The target is an HD domain-containing protein from Bacteroidales. Its binding site combines hydrophobic side chains, a polar loop rich in serine and lysine, and a helix bearing arginines.

Target sequence: MDKAKVMSQAEAEVMPVIMTFYEPGTPLTELLLTHSRLVAEKALDCMERHPELDLDAVEVARAALLHDIGIIRTDAKGIHCYGTEPYIRHGILGRAMLEEKGLQQEAMVCERHTGAGISAEEIEMAQMPLPVRDMLPQTMLEKLICYADKFYSKSGDPSKEKSPERIRTSLSRFGSASIERFDALRRLFG

Starting minibinder sequence: MTREELRELAEEFFEEIKKDPAKYFAVIDSEGAANNFMAYLASRGIEVEDIDPEIWDDQLDYL

Computed backbone of the complex, before any changes:
């Protein structure tokens, strides 16, 4: 796989969508692109190690590049987001933004990438500020982006790849089901 | 401030927000946790710019 060519094509296709909502050259936009590119490259690296995955590389890169598009609507000042929504909603906000653009597949990646997915039961029991419905990755594309996303944070040094142990520590705050889902993703893509 | 001291403050922060489960689950996504942990530190008179950047960055990986 020529990753540079895949990335160049995917960026050319999604950049007009991103710039509908983001201003070029701002700290937020630079952070979004830095994070999204690392997630895309991680996802493509997973595909190279797992040739049995029947995924289109440009579709994977597009979905990764768009997965966090909703953060601009959230209140996360430490990553330059000055919106009003709680951060946990960035997935459903991204879904709504991309559905408006007719990008249904990429919209579902947004909604289903938070944590290691979040179940309707988890939302209801914990009274999370989310609609009570399953937000669990279903397609191989959704699972791959959810997995790759866990390795990079937008806080701190965004280029630093987390270890699986650090990822499991963060996910434990959602509960044991989140850890189990991440471990299942690791069996597919690790 | 040492890595251990910052880690203890982070655990104290999570123990405090766990007392209100609705608040806890509203902030437990890693970026949301970071934003609220900064506010927690500020309430104790600790400004993030006064923390060693490497120590701060390492702590963020565990939020």
């Amino acid at each position: 796989m020529d990753k540079a060519k895949v990335m160049s094509q995917a960026e050319a296709e999604v950049m007009p969508v991103i710039m509908t909502f983001y201003e070029p050259g701002t700290p937020l936009t630079e952070l979004l692109l830095t994070h999204s590119r690392l997630v895309a490259e991680k996802a493509l690296d997973c595909m190279e190690r797992h040739p049995e995955l029947d995924l289109d590389a440009v579709e994977v890169a597009r979905a990764a590049l768009l997965h966090d598009i909703g953060i601009i609507r959230t209140d996360a000042k430490g990553i330059h987001c000055y919106g009003t929504e709680p951060y946990i909603r960035h997935g459903i906000l991204g879904r709504a933004m991309l559905e408006e653009k007719g990008l249904q597949q990429e919209a579902m990646v947004c909604e289903r990438h938070t944590g290691a997915g979040i179940s309707a039961e988890e939302i209801e029991m914990a009274q999370m500020p989310l609609p009570v419905r399953d937000m669990l990755p279903q397609t191989m594309l959704e699972k791959l982006i959810c997995y790759a996303d866990k390795f990079y944070s937008k806080s701190g040094d965004p280029s630093k790849e987390k270890s699986p142990e650090r990822i499991r520590t963060s996910l434990s705050r959602f509960g044991s089901a989140s850890i189990e889902r991440f471990d299942a993703l690791r069996r597919l893509f690790g | 401030m040492t890595r251990e001291e910052l880690r203890e403050l982070a655990e104290e922060f999570f123990e405090e927000i766990k007392k209100d489960p609705a608040k806890y689950f509203a902030v437990i996504d890693s970026e949301g946790a970071a934003n609220n942990f900064m506010a927690y530190l500020a309430s104790r008179g600790i400004e993030v710019e006064d923390i060693d950047p490497e120590i701060w960055d390492d702590q963020l990986d565990y939020l």

The helical binder has 63 residues, and every residue named here with a higher number belongs to the target. All structures and binding effects are computed predictions rather than measurements.

## Design 1

I'm tempted to drop Glu11→Asp/Glu31→Trp from the panel. Would that mean missing a better binder?

No, drop it; predicted binding declines. Glu11 only grazes target Arg173, but Glu31, in the binder's third helix, rests against Tyr87 and hydrogen-bonds to the Ser153–Ser155 loop. Bulky tryptophan probably cannot replace those bonds, though the model finds no reliable placement for this design and neither mutation is isolated.

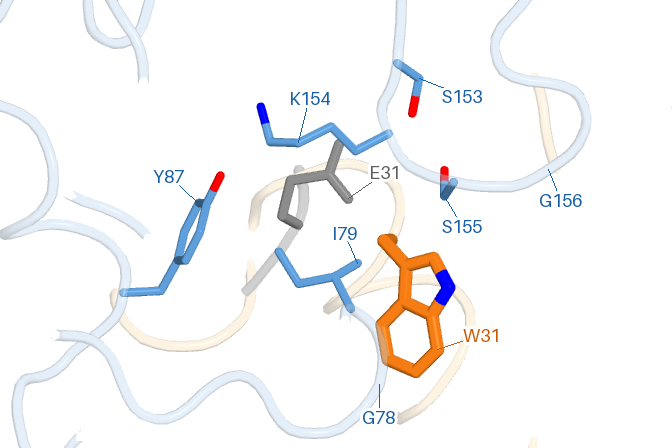
Glu31→Trp near target Tyr87 and Ser153–Ser155, with the old side chain gray, the new one orange and target residues blue. These views use one predicted model apiece and draw its polar contacts as dashes; the text goes by what most predictions agree on, which may be fewer bonds.

## Design 2

Would the binder bind better or worse after Tyr24→Ile/Ser30→Pro?

Better, the model predicts. In the second helix, position 24 trades a hydrogen bond to the target's Arg173 backbone for hydrophobic contact with Phe174. Pro30 brushes the polar loop, where serine made no lasting contact, and may stiffen the start of the third helix. Glu31 also gains a salt bridge to Lys154. Either mutation could be responsible, and both enter the working design, the best so far and the basis for the next comparison.

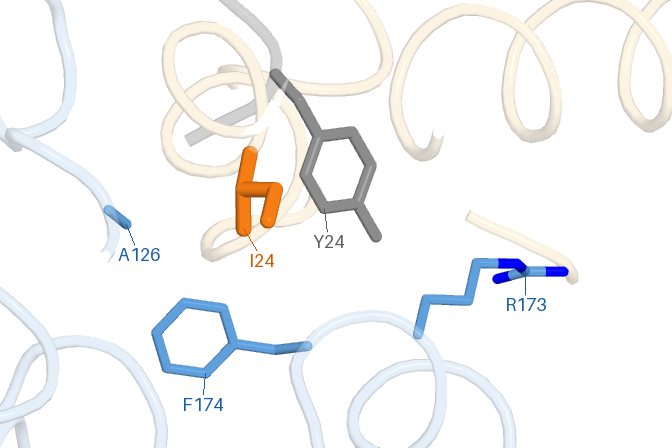
Tyr24→Ile beside target Ala126, Arg173 and Phe174.

## Design 3

In what direction, if any, would Pro30→Tyr/Asp57→Lys move binding?

Sharply downward, by prediction. A large ring replaces proline beside target Ser153, while the charge reverses at position 57, which touched Gly156 from the fourth helix. With no dependable bound structure, the cause remains open.

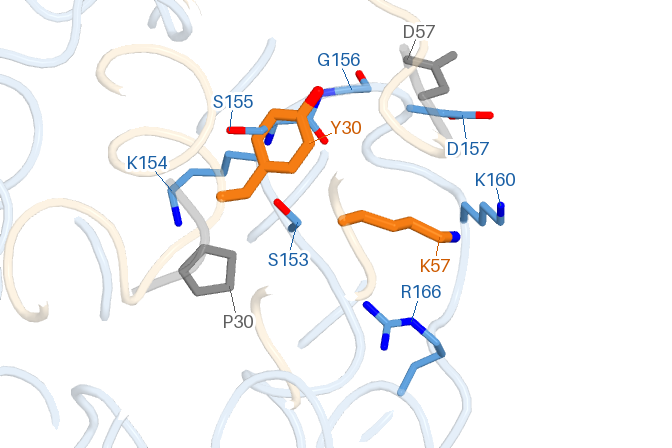
Pro30→Tyr/Asp57→Lys laid onto the earlier pose, near target Ser153, Gly156 and Asp157.

## Design 4

Would leaving out Val27→Leu mean missing a better binder?

Yes, keep it; modelled binding improves. Valine in the second helix has no consistent partner, whereas leucine reaches target Phe174. One extra carbon apparently brings a hydrophobic group within reach of the ring. Leu27 joins the working design.

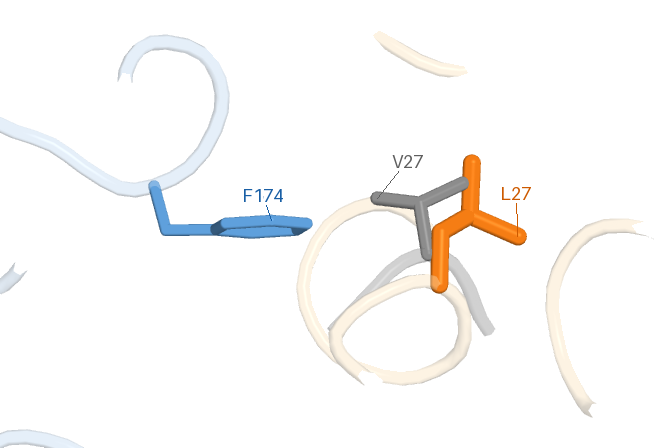
Val27→Leu beside target Phe174.

## Design 5

Is binding better or worse after Pro30→Ala/Leu63→Phe?

Worse, according to the model. Pro30 now sits against target Ser153, which alanine only skims. Terminal residue 63 keeps its backbone hydrogen bond to Ser170. Losing proline's contact or rigidity is a plausible cause, but the phenylalanine may also matter.

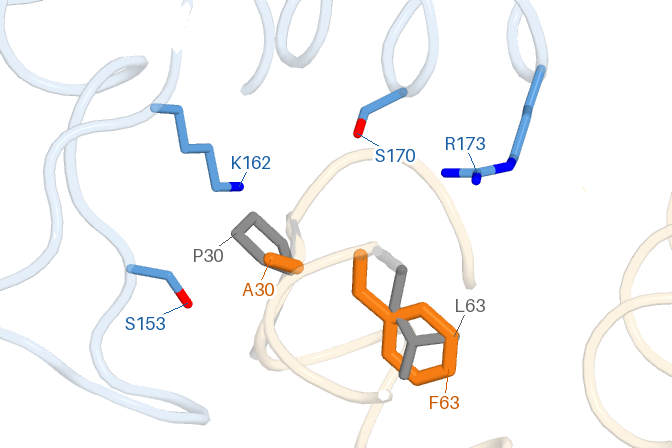
Pro30→Ala/Leu63→Phe with target Ser153, Lys162, Ser170 and Arg173.

## Design 6

Which way, if at all, would Phe25→Tyr move binding?

Downward, in the prediction. Phe25, in the second helix, nestles among target Glu122, Ala126, Met128 and Phe174. Tyrosine adds a hydrogen bond to the Phe174 backbone but loses Glu122. Its hydroxyl may cost more to take out of water than this largely nonpolar patch repays.

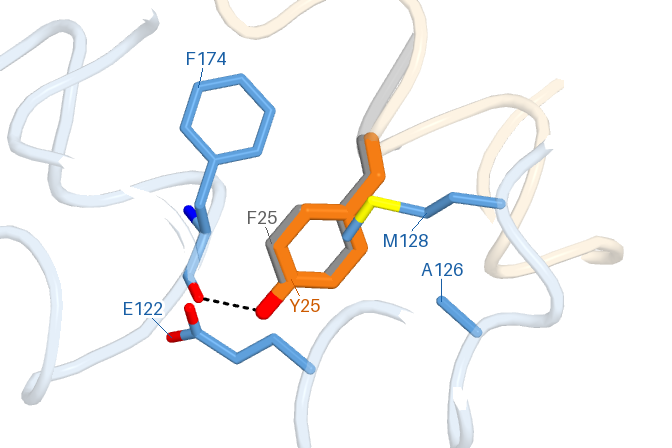
Phe25→Tyr among target Glu122, Ala126, Met128 and Phe174.

## Design 7

I'm tempted to skip Glu31→Asn/Gly32→Tyr. Would I miss a better binder?

No; predicted binding falls steeply, and no bound arrangement is trustworthy. Shorter, neutral asparagine cannot reproduce Glu31's salt bridge to target Lys154, and tyrosine adds bulk where Gly32 just reached Tyr87. Either change could disrupt the fit.

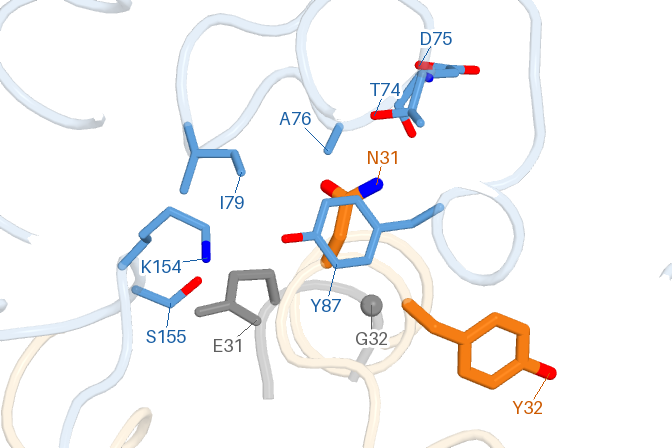
Glu31→Asn/Gly32→Tyr laid onto the earlier pose, near target Ile79, Tyr87 and Lys154.

## Design 8

Would the binder fare better or worse with Glu31→Pro?

Much worse, the model predicts. Proline still touches target Ile79, Tyr87 and Lys154, but makes neither the salt bridge to Lys154 nor the hydrogen bond to its backbone. This single mutation suggests that packing is not enough here, although a second consecutive proline could also distort the helix.

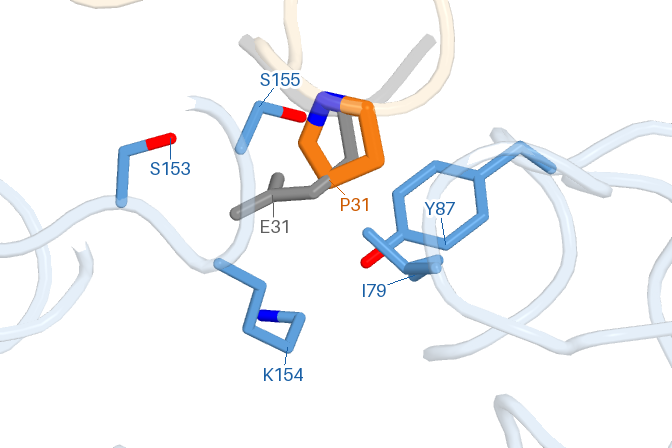
Glu31→Pro beside target Ile79, Tyr87 and Lys154.

## Design 9

In what direction, if any, would Ala34→Thr move binding?

Upward, as computed. Both residues make only glancing contact with target Ser155 from the third helix, so local contacts do not explain the gain. Elsewhere, Phe25 exchanges Ala126 for Ile88 and Pro129, Leu27 gains Arg173, and Ile24 leaves Phe174. The working design takes on Thr34.

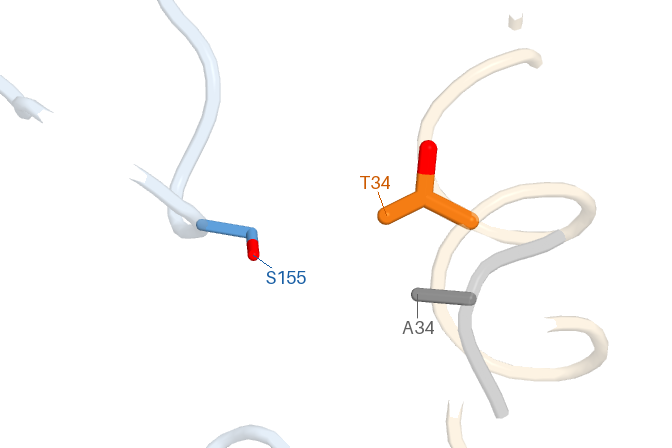
Ala34→Thr beside target Ser155.

## Design 10

Would dropping Ala22→Gly/Glu31→Pro cost us a better binder?

No, drop it; expected binding is far weaker. Gly22, in a binder loop, grazes target Ala126, where alanine had no stable contact. Pro31 gives up the hydrogen bonds to Ser153 and the Lys154 backbone, and the binder shifts. Design 8 suggests that proline alone could account for the loss.

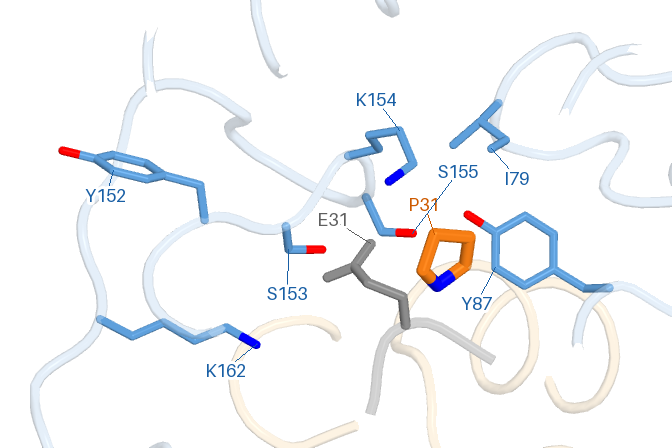
Glu31→Pro near target Tyr87, Ser153 and Lys154.

## Design 11

Would binding be better or worse after Asp57→Gln?

Worse, by prediction. Asp57 lies near the like charge of target Asp157, so a neutral replacement looks attractive. Yet aspartate also rests against that residue and hydrogen-bonds to its backbone, while glutamine retains only the Gly156 contact. The lost interactions seem to outweigh any relief from repulsion.

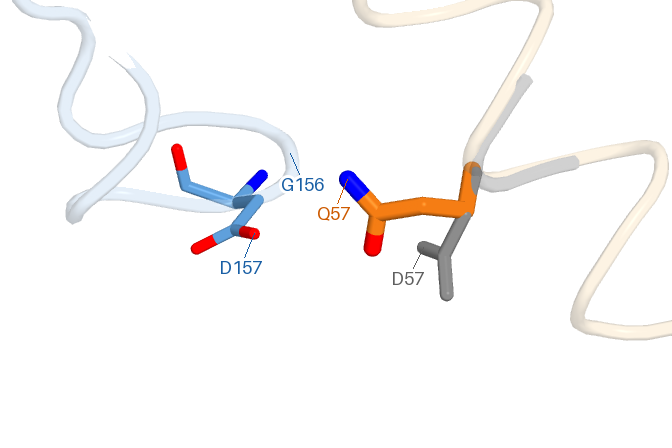
Asp57→Gln beside target Gly156 and Asp157, with the old binder laid onto the new pose.

## Design 12

Which way, if any, would Glu31→Leu push binding?

Far downward in the model, which cannot place this binder with confidence. Leucine offers hydrocarbon to target Tyr87, but its side chain cannot hydrogen-bond to Ser153 or the Lys154 backbone. This again points to a need for glutamate's carboxylate.

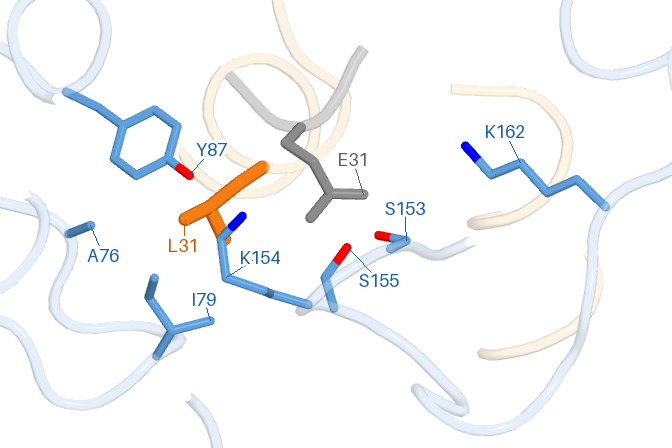
Glu31→Leu near target Ile79, Tyr87, Ser153 and Lys154.

## Design 13

I'm tempted to omit Glu31→Pro, now tried alone with Thr34 in place. Would I miss a better binder?

No; predicted binding again drops heavily. Proline contacts target Ile79, Tyr87 and Lys154, but glutamate's hydrogen bonds disappear and the binder moves on the site. Thr34 does not rescue the mutation.

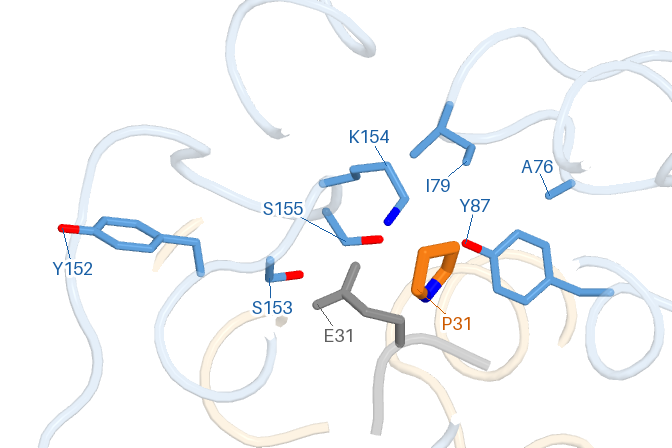
Glu31→Pro with target Ala76, Ile79, Tyr87 and Lys154.

## Design 14

Would the binder bind better or worse after Glu31→Pro/Gln59→Leu?

Far worse, as modelled. Position 59, in the fourth helix, has no persistent target contact with either side chain. Pro31 once more lacks the bonds to the polar loop and the pose changes, making it the likelier cause.

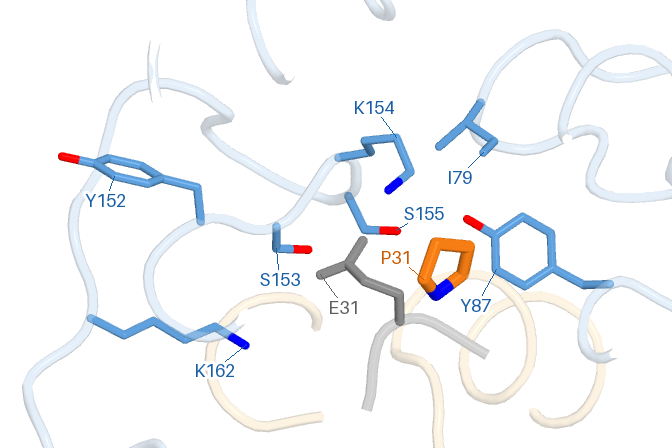
Glu31→Pro among target Ile79, Tyr87, Ser153 and Lys154.

## Design 15

In what direction, if any, would Leu27→Met/Asp57→Glu move binding?

Downward, the prediction says. Met27 keeps target Arg173 but loses Phe174. Glu57 preserves the hydrogen bond to the Asp157 backbone and avoids the close like charge, yet nearby Asp61 loses its salt bridge to Lys160. Either loss might matter, and the two mutations cannot be separated.

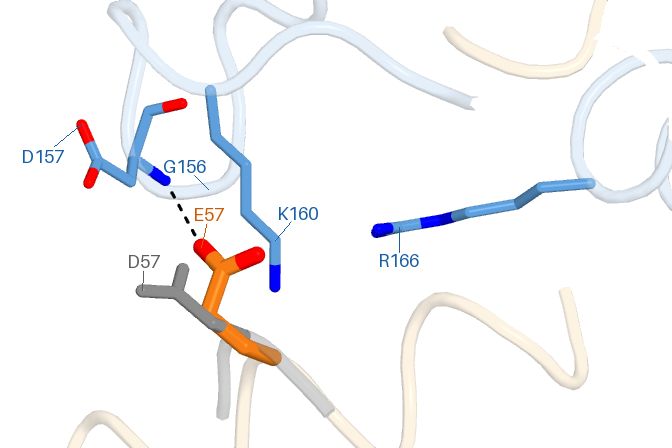
Asp57→Glu near target Gly156, Asp157, Lys160 and Arg166.

## Design 16

Would removing Phe25→Ile/Asp58→Phe from the panel mean missing a better binder?

No; computed binding is much weaker. Phe25 spans target Ile88, Met128 and Pro129, whereas isoleucine reaches only Met128, and the binder shifts. Neither residue at 58 steadily engages the target. Loss of the broad ring at 25 is the more visible explanation, though Phe58 may contribute.

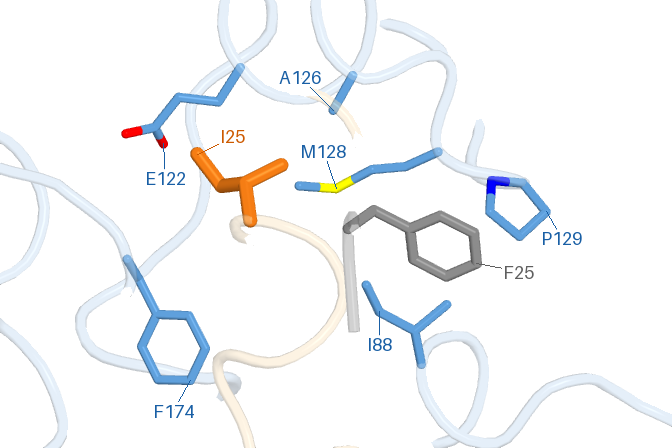
Phe25→Ile beside target Ile88, Met128 and Pro129.

## Design 17

With Thr34 present, would the binder bind better or worse after Phe25→Tyr?

Worse again, by prediction. Tyrosine holds on to target Met128 but loses Ile88 and Pro129, while Leu27 parts from Phe174. Both tests of tyrosine suggest that this patch prefers a ring without a hydroxyl.

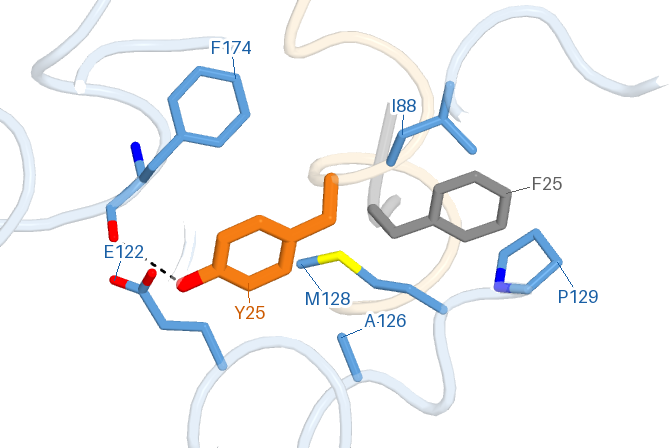
Phe25→Tyr near target Ile88, Met128, Pro129 and Phe174.

## Design 18

Which way, if at all, would Asn35→Thr/Leu63→Ile move binding?

Upward, the model predicts. Thr35, in the third helix, touches target Ala76 and Ile79 as asparagine did, and residue 63 keeps its backbone bond to Ser170. These unchanged contacts leave the gain unexplained, although a new hydrogen bond from binder Asp29 to the Gly115 backbone may help. Both mutations enter the working design, with neither credited alone.

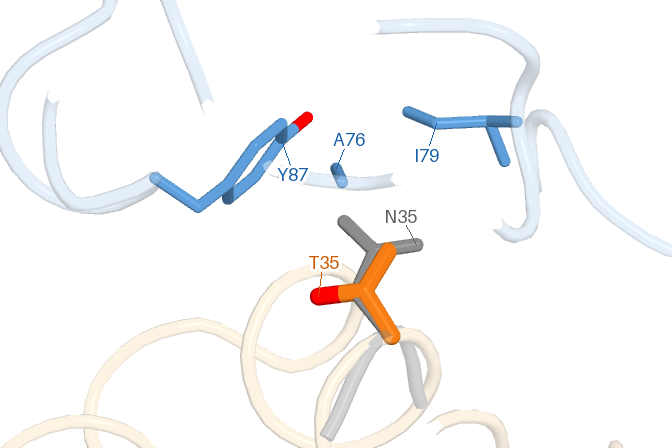
Asn35→Thr beside target Ala76, Ile79 and Tyr87.

## What the predictions favor

Design 18 is the best overall and is predicted to bind far better than the start. It carries Tyr24→Ile/Val27→Leu/Ser30→Pro/Ala34→Thr/Asn35→Thr/Leu63→Ile.

Final sequence: MTREELRELAEEFFEEIKKDPAKIFALIDPEGATTNFMAYLASRGIEVEDIDPEIWDDQLDYI

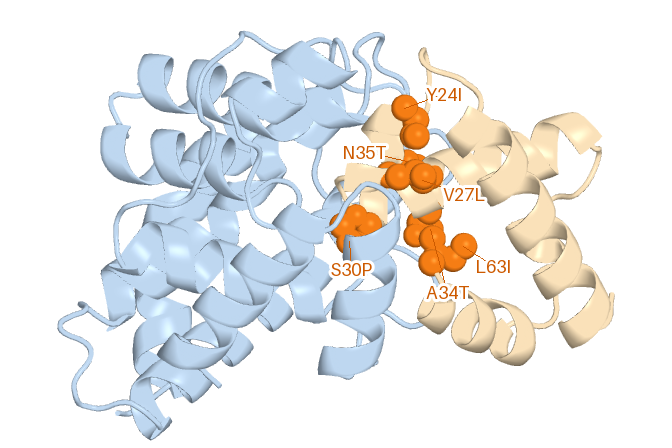
The final complex, with the target pale blue, the binder pale orange and side chains that differ from the start as orange spheres.

The predictions favor a hydrophobic face on the binder's second helix: phenylalanine at 25 against target Ile88, Met128 and Pro129, and leucine at 27 reaching Arg173 and Phe174. Ile28, never varied, fills out this patch. In the third helix, they strongly favor glutamate at 31, which lies against Tyr87 and hydrogen-bonds to the Ser153–Ser155 loop. In the fourth, they favor aspartate at 57, bonded to the target's Asp157 backbone, while the unvaried Asp61 pairs with Lys160 and Tyr62 bonds to Arg166.

Threonine at 34 helps on its own, for unclear reasons. Ile24 with Pro30, and Thr35 with Ile63, are supported only as pairs.

The changes to avoid, on these predictions, are replacing Glu31, adding a hydroxyl to Phe25, exchanging Asp57 for glutamine and, less certainly, removing the ring at 25 or the proline at 30.